# Nanobody substitutions against a GNAT family N-acetyltransferase

Target, a GNAT family N-acetyltransferase: MSDMEIRDDRAGGRLEAFAGDEVVGHIEYFVLEAPERALVPVHTIVEPEHEGKGIAGSLARELYGIAAREGVVVAPLCPYVVKWAARHPEEAPAADPELLGAAAEWLKTHPGRF

Starting nanobody, numbered sequentially along its chain: QVQLQESGGGLVQAGGSLRLSCATSTHLRNIYIMAWFRQAPGKEREFVAVLDLSDGSPDYANSVKNRFTISRDNAKNTVYLQMNSLKPEDTAVYYCAAISYFYLNGYPVAEYNWGQGTQVTVSS

In silico complex, binder last:
Amino acid sequence: MSDMEIRDDRAGGRLEAFAGDEVVGHIEYFVLEAPERALVPVHTIVEPEHEGKGIAGSLARELYGIAAREGVVVAPLCPYVVKWAARHPEEAPAADPELLGAAAEWLKTHPGRF
Amino acid sequence: QVQLQESGGGLVQAGGSLRLSCATSTHLRNIYIMAWFRQAPGKEREFVAVLDLSDGSPDYANSVKNRFTISRDNAKNTVYLQMNSLKPEDTAVYYCAAISYFYLNGYPVAEYNWGQGTQVTVSS
């Protein structure tokens, strides 16, 4: 059966899981530049017919992996990613409260982005 | 700011049991996740157990599955860690942690709070 592949559409702010050529789930995120550079996941979506296959968890893990490889942090505003991070503290360092506040303020000043 | 106070630690023989408590300064309905972590001397802090307070779902580190149980008492604003069949390798300082939300423009902003820890020592 086909392997799942995860691709980062940085320009679009989407981390997408593929089964073959089909997107079966994704994380929508933006990049915050200040007070420090962070990936900010906002929505996690898995297609209903693909639920229960660990896709959302794989997406969360890859997002933190990307951040680590780029030397940036993750500031999650997505409830799924927050819960996933709490269960995986070795892979998912807690975000600074100041950073989370800045991420939320960014969304307030960019209505409609998500 | 959520304040957390752990209690219930102590010295116990291997095979014994302890129940840790984490009292919170706010109603548990204002908290999204409660978790327990532990840190043994010379080791990194490690995950022990988590309770999603919205739906009551627990989860555990593999090393404590079937021996430890996380639970809550909403009337007392307290989360518990029941530790059974204790082993010397469970010796550590145990910390509770709370993740709460406040909402800004419809988006949750997580706030992390840590207790000061309680010592558990398991002798052989």

Every structure and outcome here comes from a model's prediction, and none from an experiment.

## The CDR3 and CDR2 contacts

Would Y112M leave the binder binding the target any differently from the running best, here the starting design?

Prediction: Yes, more weakly. The binder's Y112, in CDR3, rests against target A94. With methionine, the complex cannot be placed reliably, which suggests that a flexible chain is a poor stand-in for the ring.

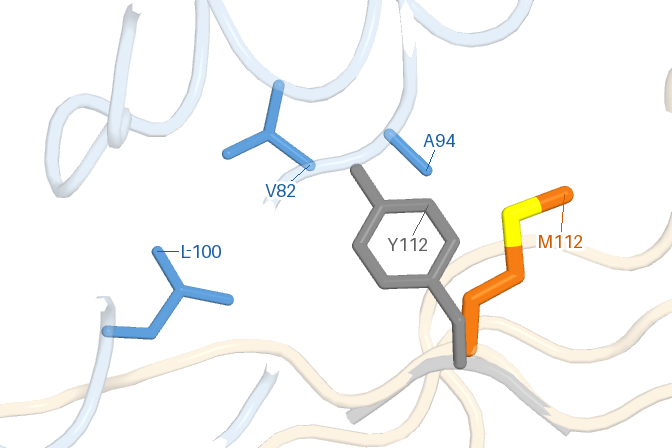
Y112M, overlaid on the earlier pose near target V82, A94 and L100, with the old side chain gray, the new one orange and target residues blue. These views use one predicted model apiece and draw its polar contacts as dashes; the text goes by what most predictions agree on, which may be fewer bonds.

Would N105E be a gain or a loss for binding to the target?

Prediction: A loss. Both side chains at this CDR3 position lie against target K108. Glutamate could pair with the lysine's charge, but no salt bridge appears, and the contacts leave the loss unexplained.

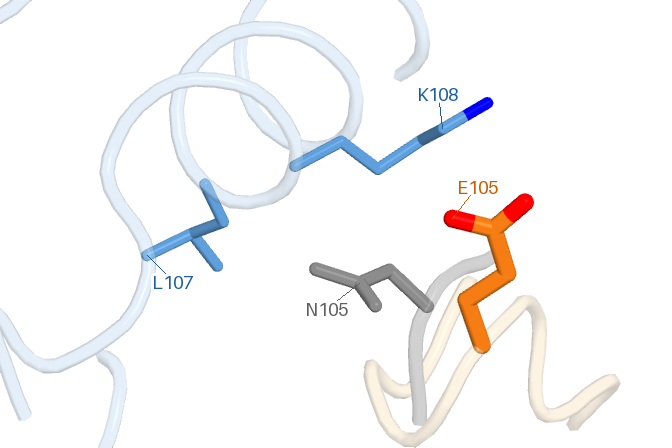
N105E beside target L107 and K108.

Would one anticipate the V50K/L104Y variant to bind the target less well than the running best?

Prediction: Yes, weaker binding is anticipated. The binder's V50, in CDR2, touches target R87, and its L104, in CDR3, touches target A104. The candidate has no dependable pose. Lysine may be repelled by the arginine, but the tyrosine could also be responsible.

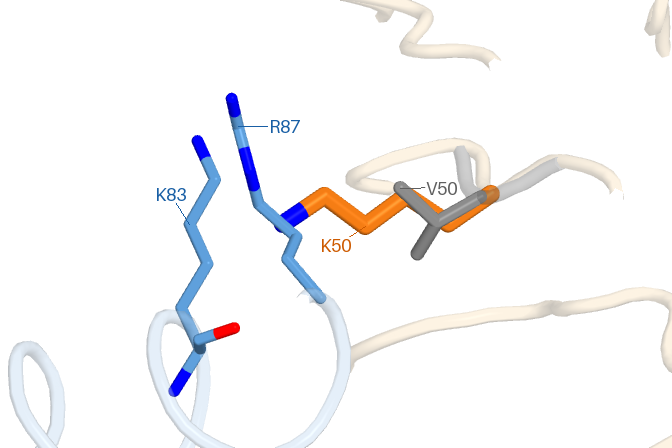
V50K, overlaid on the earlier pose near target K83 and R87.

## CDR1, CDR3 and the target's helices

Is the Y32W/Y107I variant a stronger or weaker binder than the running best?

Prediction: Much stronger, and it becomes the running best. In CDR1, tryptophan gives up tyrosine's hydrogen bond to the backbone of target P79 but covers P79, V82 and K83. In CDR3, isoleucine meets target H43, whereas tyrosine lay on V42 and L107.

The binder also repositions. Its F37 moves from target P89 to A94, its R45 reaches P97, and its F102 reaches K108. This new seating may underlie the gain, but neither substitution can be credited alone.

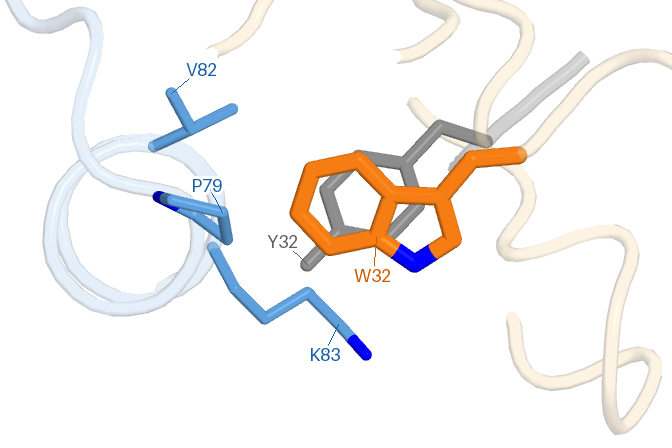
Y32W beside target P79, V82 and K83.

Would F102L/N105G leave the binder binding the target any differently from the running best?

Prediction: No, essentially no differently, so the running best stands. In CDR3, leucine only grazes target K108, where phenylalanine packed. Glycine loses asparagine's hydrogen bonds to the backbone of target P111 and F114, so those bonds appear dispensable.

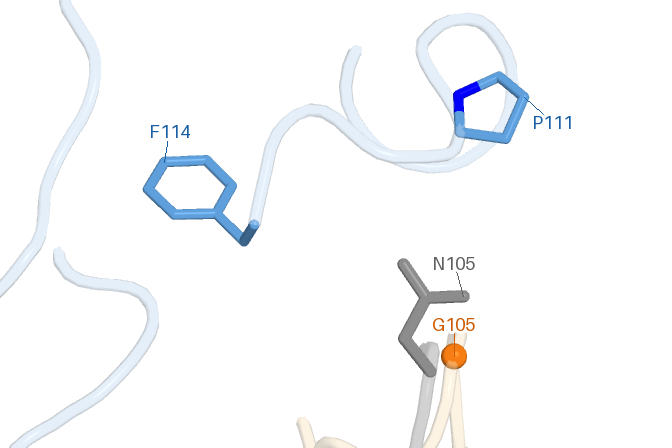
N105G beside target P111 and F114.

Would N30S be a gain or a loss for binding to the target?

Prediction: Neither one, and it is not kept. Neither small polar residue at this CDR1 position holds a lasting contact with the target, which fits the unchanged outcome.

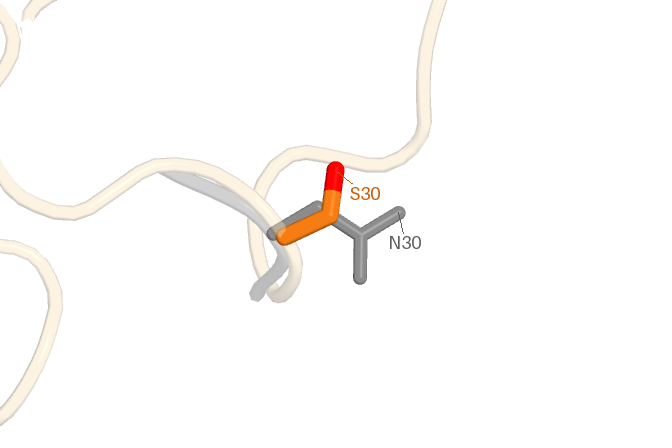
N30S, with no target residue near enough to draw.

Would one anticipate the V50I/A110Y variant to bind the target less well than the running best?

Prediction: Yes, far weaker binding is anticipated. The binder's A110, in CDR3, nestles against target L77, and their backbones share a hydrogen bond. Tyrosine touches L77 and V82 but loses that bond. At binder position 50, the contact moves from target A86 to R87.

The pose changes, pulling binder F37 and R45 off target A94 and P97. The bulky ring plausibly pries the backbones apart, though the isoleucine may contribute.

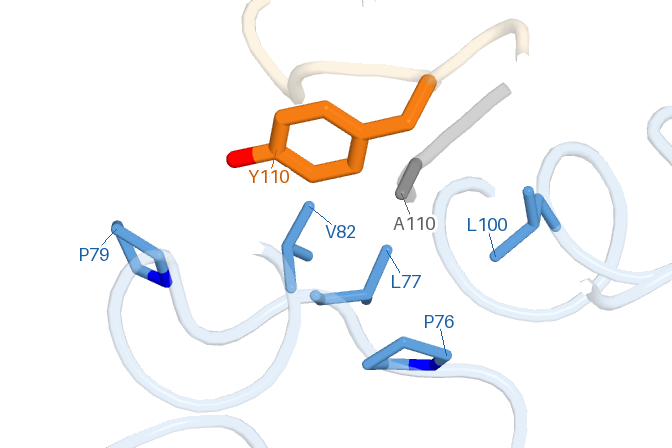
A110Y near target P76, L77, P79, V82 and L100, with the old binder overlaid on the new pose.

Is the F102D/N105Y variant a stronger or weaker binder than the running best?

Prediction: Weaker. Aspartate in the binder fails to hold target K108, despite its opposite charge. Tyrosine replaces asparagine's hydrogen bonds with packing on target P111. Since those bonds seemed dispensable, the lost hydrophobic side chain at 102 or the added bulk at 105 is a likelier cause.

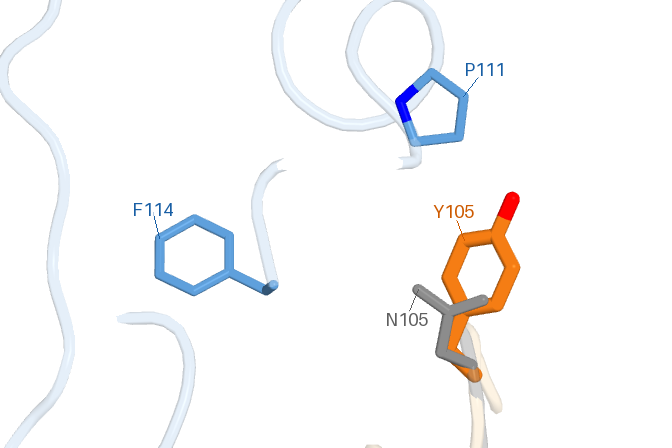
N105Y beside target P111 and F114.

Would W32V/V50M leave the binder binding the target any differently from the running best?

Prediction: Yes, more strongly, and both substitutions carry forward. Valine at binder position 32 gives up tryptophan's contacts with target P79, V82 and K83. Methionine at 50 keeps target A86 and extends to K83, while binder F47 also settles on A86.

A long, flexible, nonpolar chain may suit this helix, where lysine's hydrocarbon stem offers packing surface. The substitutions' shares are unknown, but the ring at 32 is evidently not essential.

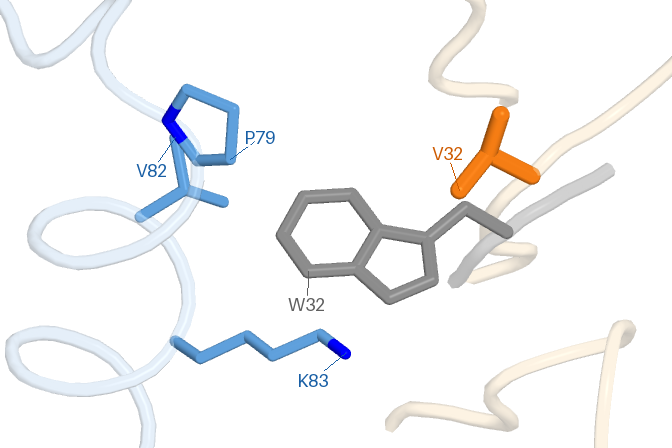
W32V beside target P79, V82 and K83.

## CDR3 along target L77 and the C-terminal region

Would L104G be a gain or a loss for binding to the target?

Prediction: A loss. The binder's L104 now sits on target L107 and P111, and glycine leaves that nonpolar patch. Binder N105 and V109 pick up contacts nearby, apparently too little to compensate. Glycine may also loosen the loop.

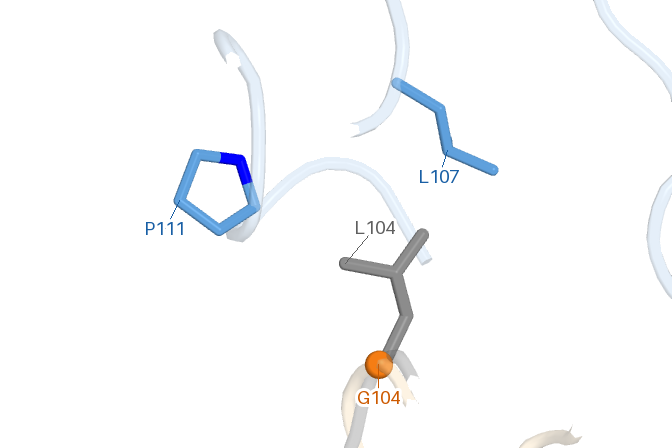
L104G beside target L107 and P111.

Would one anticipate the A110G variant to bind the target less well than the running best?

Prediction: Yes, much weaker binding is anticipated. Glycine keeps the backbone hydrogen bond to target L77 but loses alanine's packing on it. The binder shifts, and its F37, R45 and F47 leave target A94, P97 and A86. Alanine's methyl group, or its stiffer backbone, seems to hold the wider interface in place.

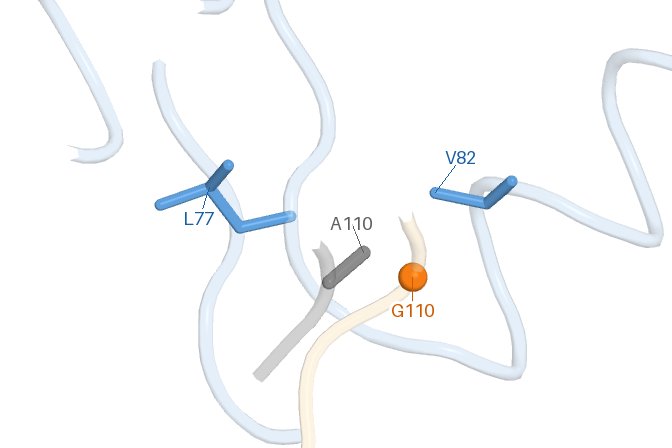
A110G beside target L77 and V82.

Is the F102I/L104P variant a stronger or weaker binder than the running best?

Prediction: Neither, about on par with it, and it is set aside. Binder position 102 keeps target K108 but loses A104, while position 104 keeps target L107 but loses P111. Smaller nonpolar side chains appear to preserve enough packing.

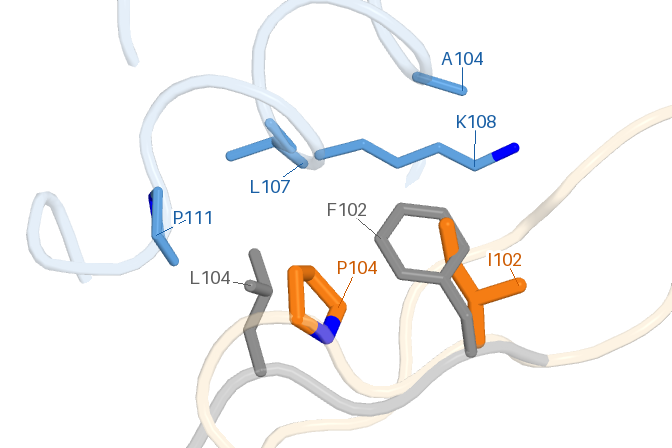
F102I/L104P beside target A104, L107, K108 and P111.

Would Y101E/L104W leave the binder binding the target any differently from the running best?

Prediction: No, essentially no differently, so neither substitution stays. Tryptophan spreads across target L107, R113 and F114 and hydrogen-bonds to the backbone of L107 and H110. Glutamate, however, only brushes target P79, where the CDR3 tyrosine packed. Binder P108 also leaves P79, and binder Y112 loses its hydrogen bond to the backbone of target P76. These changes may cancel.

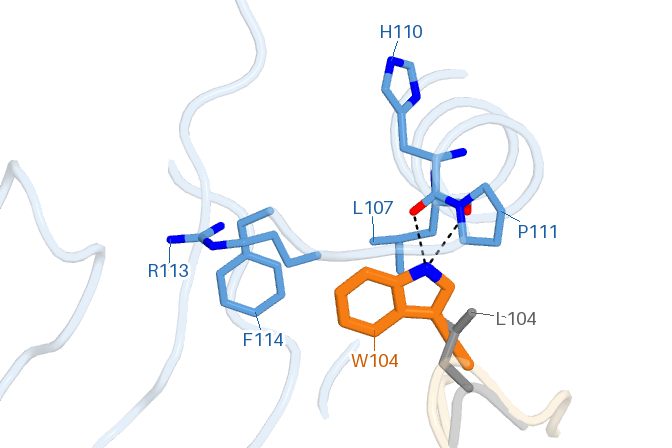
L104W beside target L107, H110, P111, R113 and F114.

Would L104I/Y112R be a gain or a loss for binding to the target?

Prediction: A large loss. In the running best, binder L104 lies on target L107 and P111, while binder Y112 bonds to target P76 and leans on L100. The candidate finds no trustworthy pose. Position 104 has tolerated other nonpolar shapes, so the charged arginine is the likelier cause, though it is not tested alone.

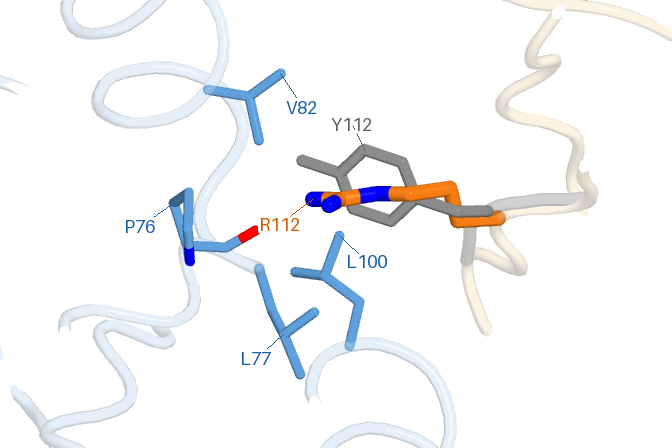
Y112R, overlaid on the earlier pose near target P76, L77, V82 and L100.

## Around target P79 and its helix

Would one anticipate the I33L variant to bind the target less well than the running best?

Prediction: No; one would anticipate better binding, and this becomes the running best. Both isomers at this CDR1 position lie against target K83. Binder D59 trades a salt bridge with target R87 for packing on A86. Leucine's branching may fit the helix better, but the contacts give no clear explanation.

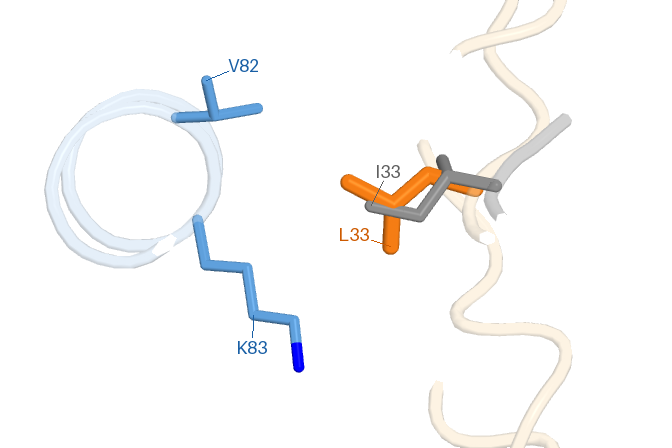
I33L beside target V82 and K83.

Is the Y112L variant a stronger or weaker binder than the running best?

Prediction: Far weaker. Leucine loses the hydrogen bond to target P76 and the packing on L100, and merely skims V82. The binder slides, taking its F37 and R45 off target A94 and P97. Hydrophobicity alone seems insufficient here, since tyrosine also supplies a flat ring and a hydroxyl group.

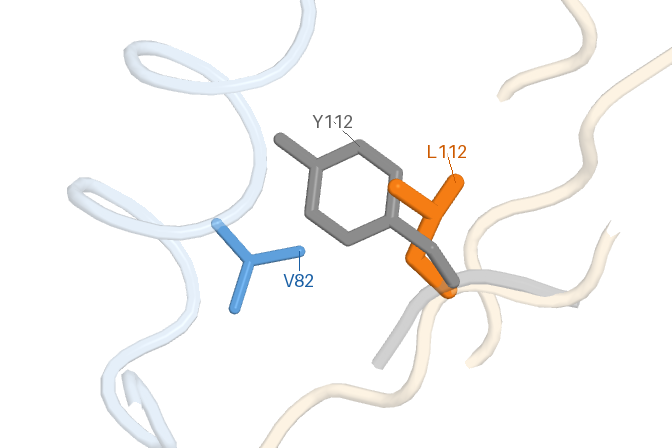
Y112L near target V82, with the old binder overlaid on the new pose.

Would Y101R/P108A leave the binder binding the target any differently from the running best?

Prediction: Yes, more weakly. Both original CDR3 residues press on target P79. Arginine makes no lasting contact, and alanine comes only marginally close to target V42, L77 and P79. Uncovering the target's proline may be the cost, or the loop may miss the rigidity of its own.

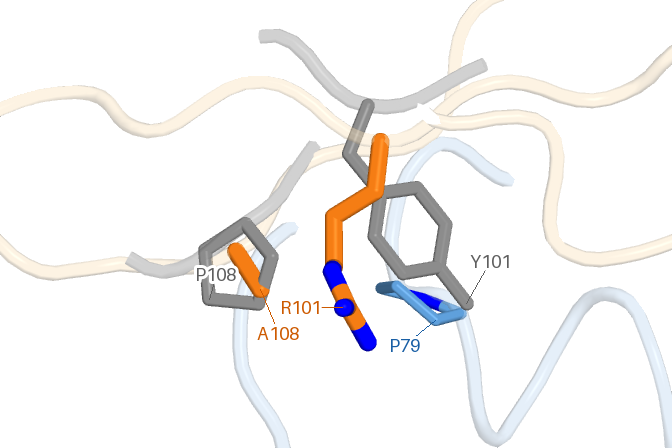
Y101R/P108A beside target P79.

Would I107N/Y112M be a gain or a loss for binding to the target?

Prediction: A large loss. Asparagine exchanges isoleucine's packing on target H43 for a hydrogen bond to it, and touches V42. Methionine abandons target P76 and L100 and scarcely reaches A86. The binder again moves off target A94 and P97. This resembles Y112L, so the missing tyrosine could suffice, leaving asparagine's own effect unknown.

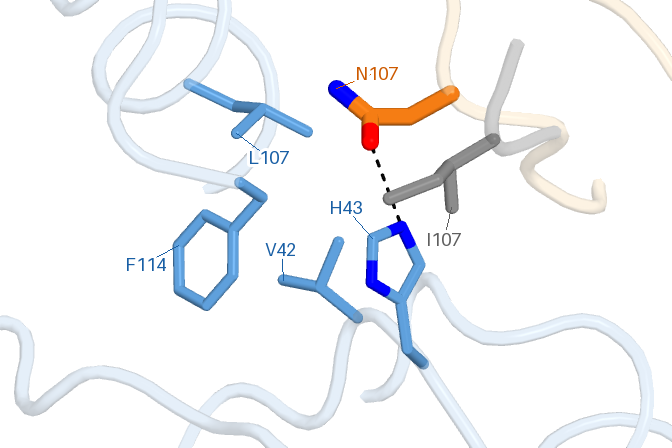
I107N beside target V42, H43, L107 and F114.

Would one anticipate the M50V/P58A variant to bind the target less well than the running best?

Prediction: Yes, weaker binding is anticipated. In CDR2, valine still touches target A86, and neither residue at 58 engages the target steadily. Binder D52 and S57 gain polar contacts with target R87, but binder E111 loses its salt bridge with target K108. Either methionine's reach or proline's rigidity may be missed, and the contacts do not settle which.

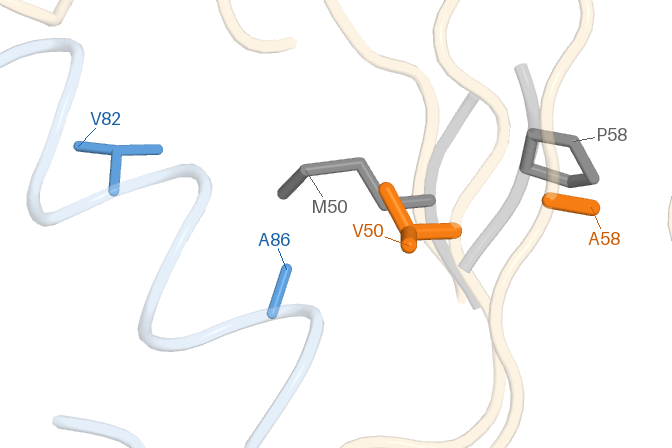
M50V/P58A beside target V82 and A86.

## What this target wants from a binder

The best design overall is the I33L candidate, which carries Y32V/I33L/V50M/Y107I. It is predicted to bind far better than the starting nanobody, with a confidently modelled interface.

Final sequence: QVQLQESGGGLVQAGGSLRLSCATSTHLRNIVLMAWFRQAPGKEREFVAMLDLSDGSPDYANSVKNRFTISRDNAKNTVYLQMNSLKPEDTAVYYCAAISYFYLNGIPVAEYNWGQGTQVTVSS

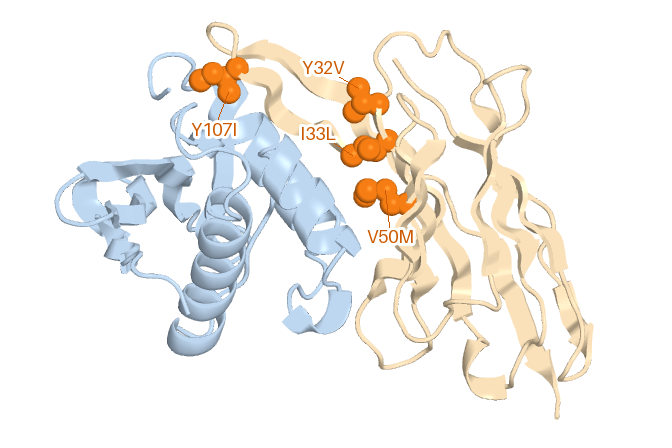
The final complex, with the target pale blue, the binder pale orange and the side chains changed from the start as orange spheres.

The predictions most clearly favor keeping two CDR3 residues: alanine at 110, tucked against target L77 with a backbone hydrogen bond, and tyrosine at 112, bonded to target P76 and resting on L100. They also favor the pose in which framework F37 and R45 meet target A94 and P97, which arrives with W32 and I107 and survives W32V.

Against the target helix bearing K83 and A86, they favor leucine at binder position 33 and, less certainly, methionine at 50. Binder Y101 and P108 cover target P79, and I107 meets H43. Positions 102 and 104 appear to suit nonpolar side chains of several shapes, while 30 and 32 need no steady target contact.

The predictions argue against replacing binder Y112, against glycine at 104 or 110, and probably against bulk at 110. They also give no support to adding acidic residues simply because target K108 is near.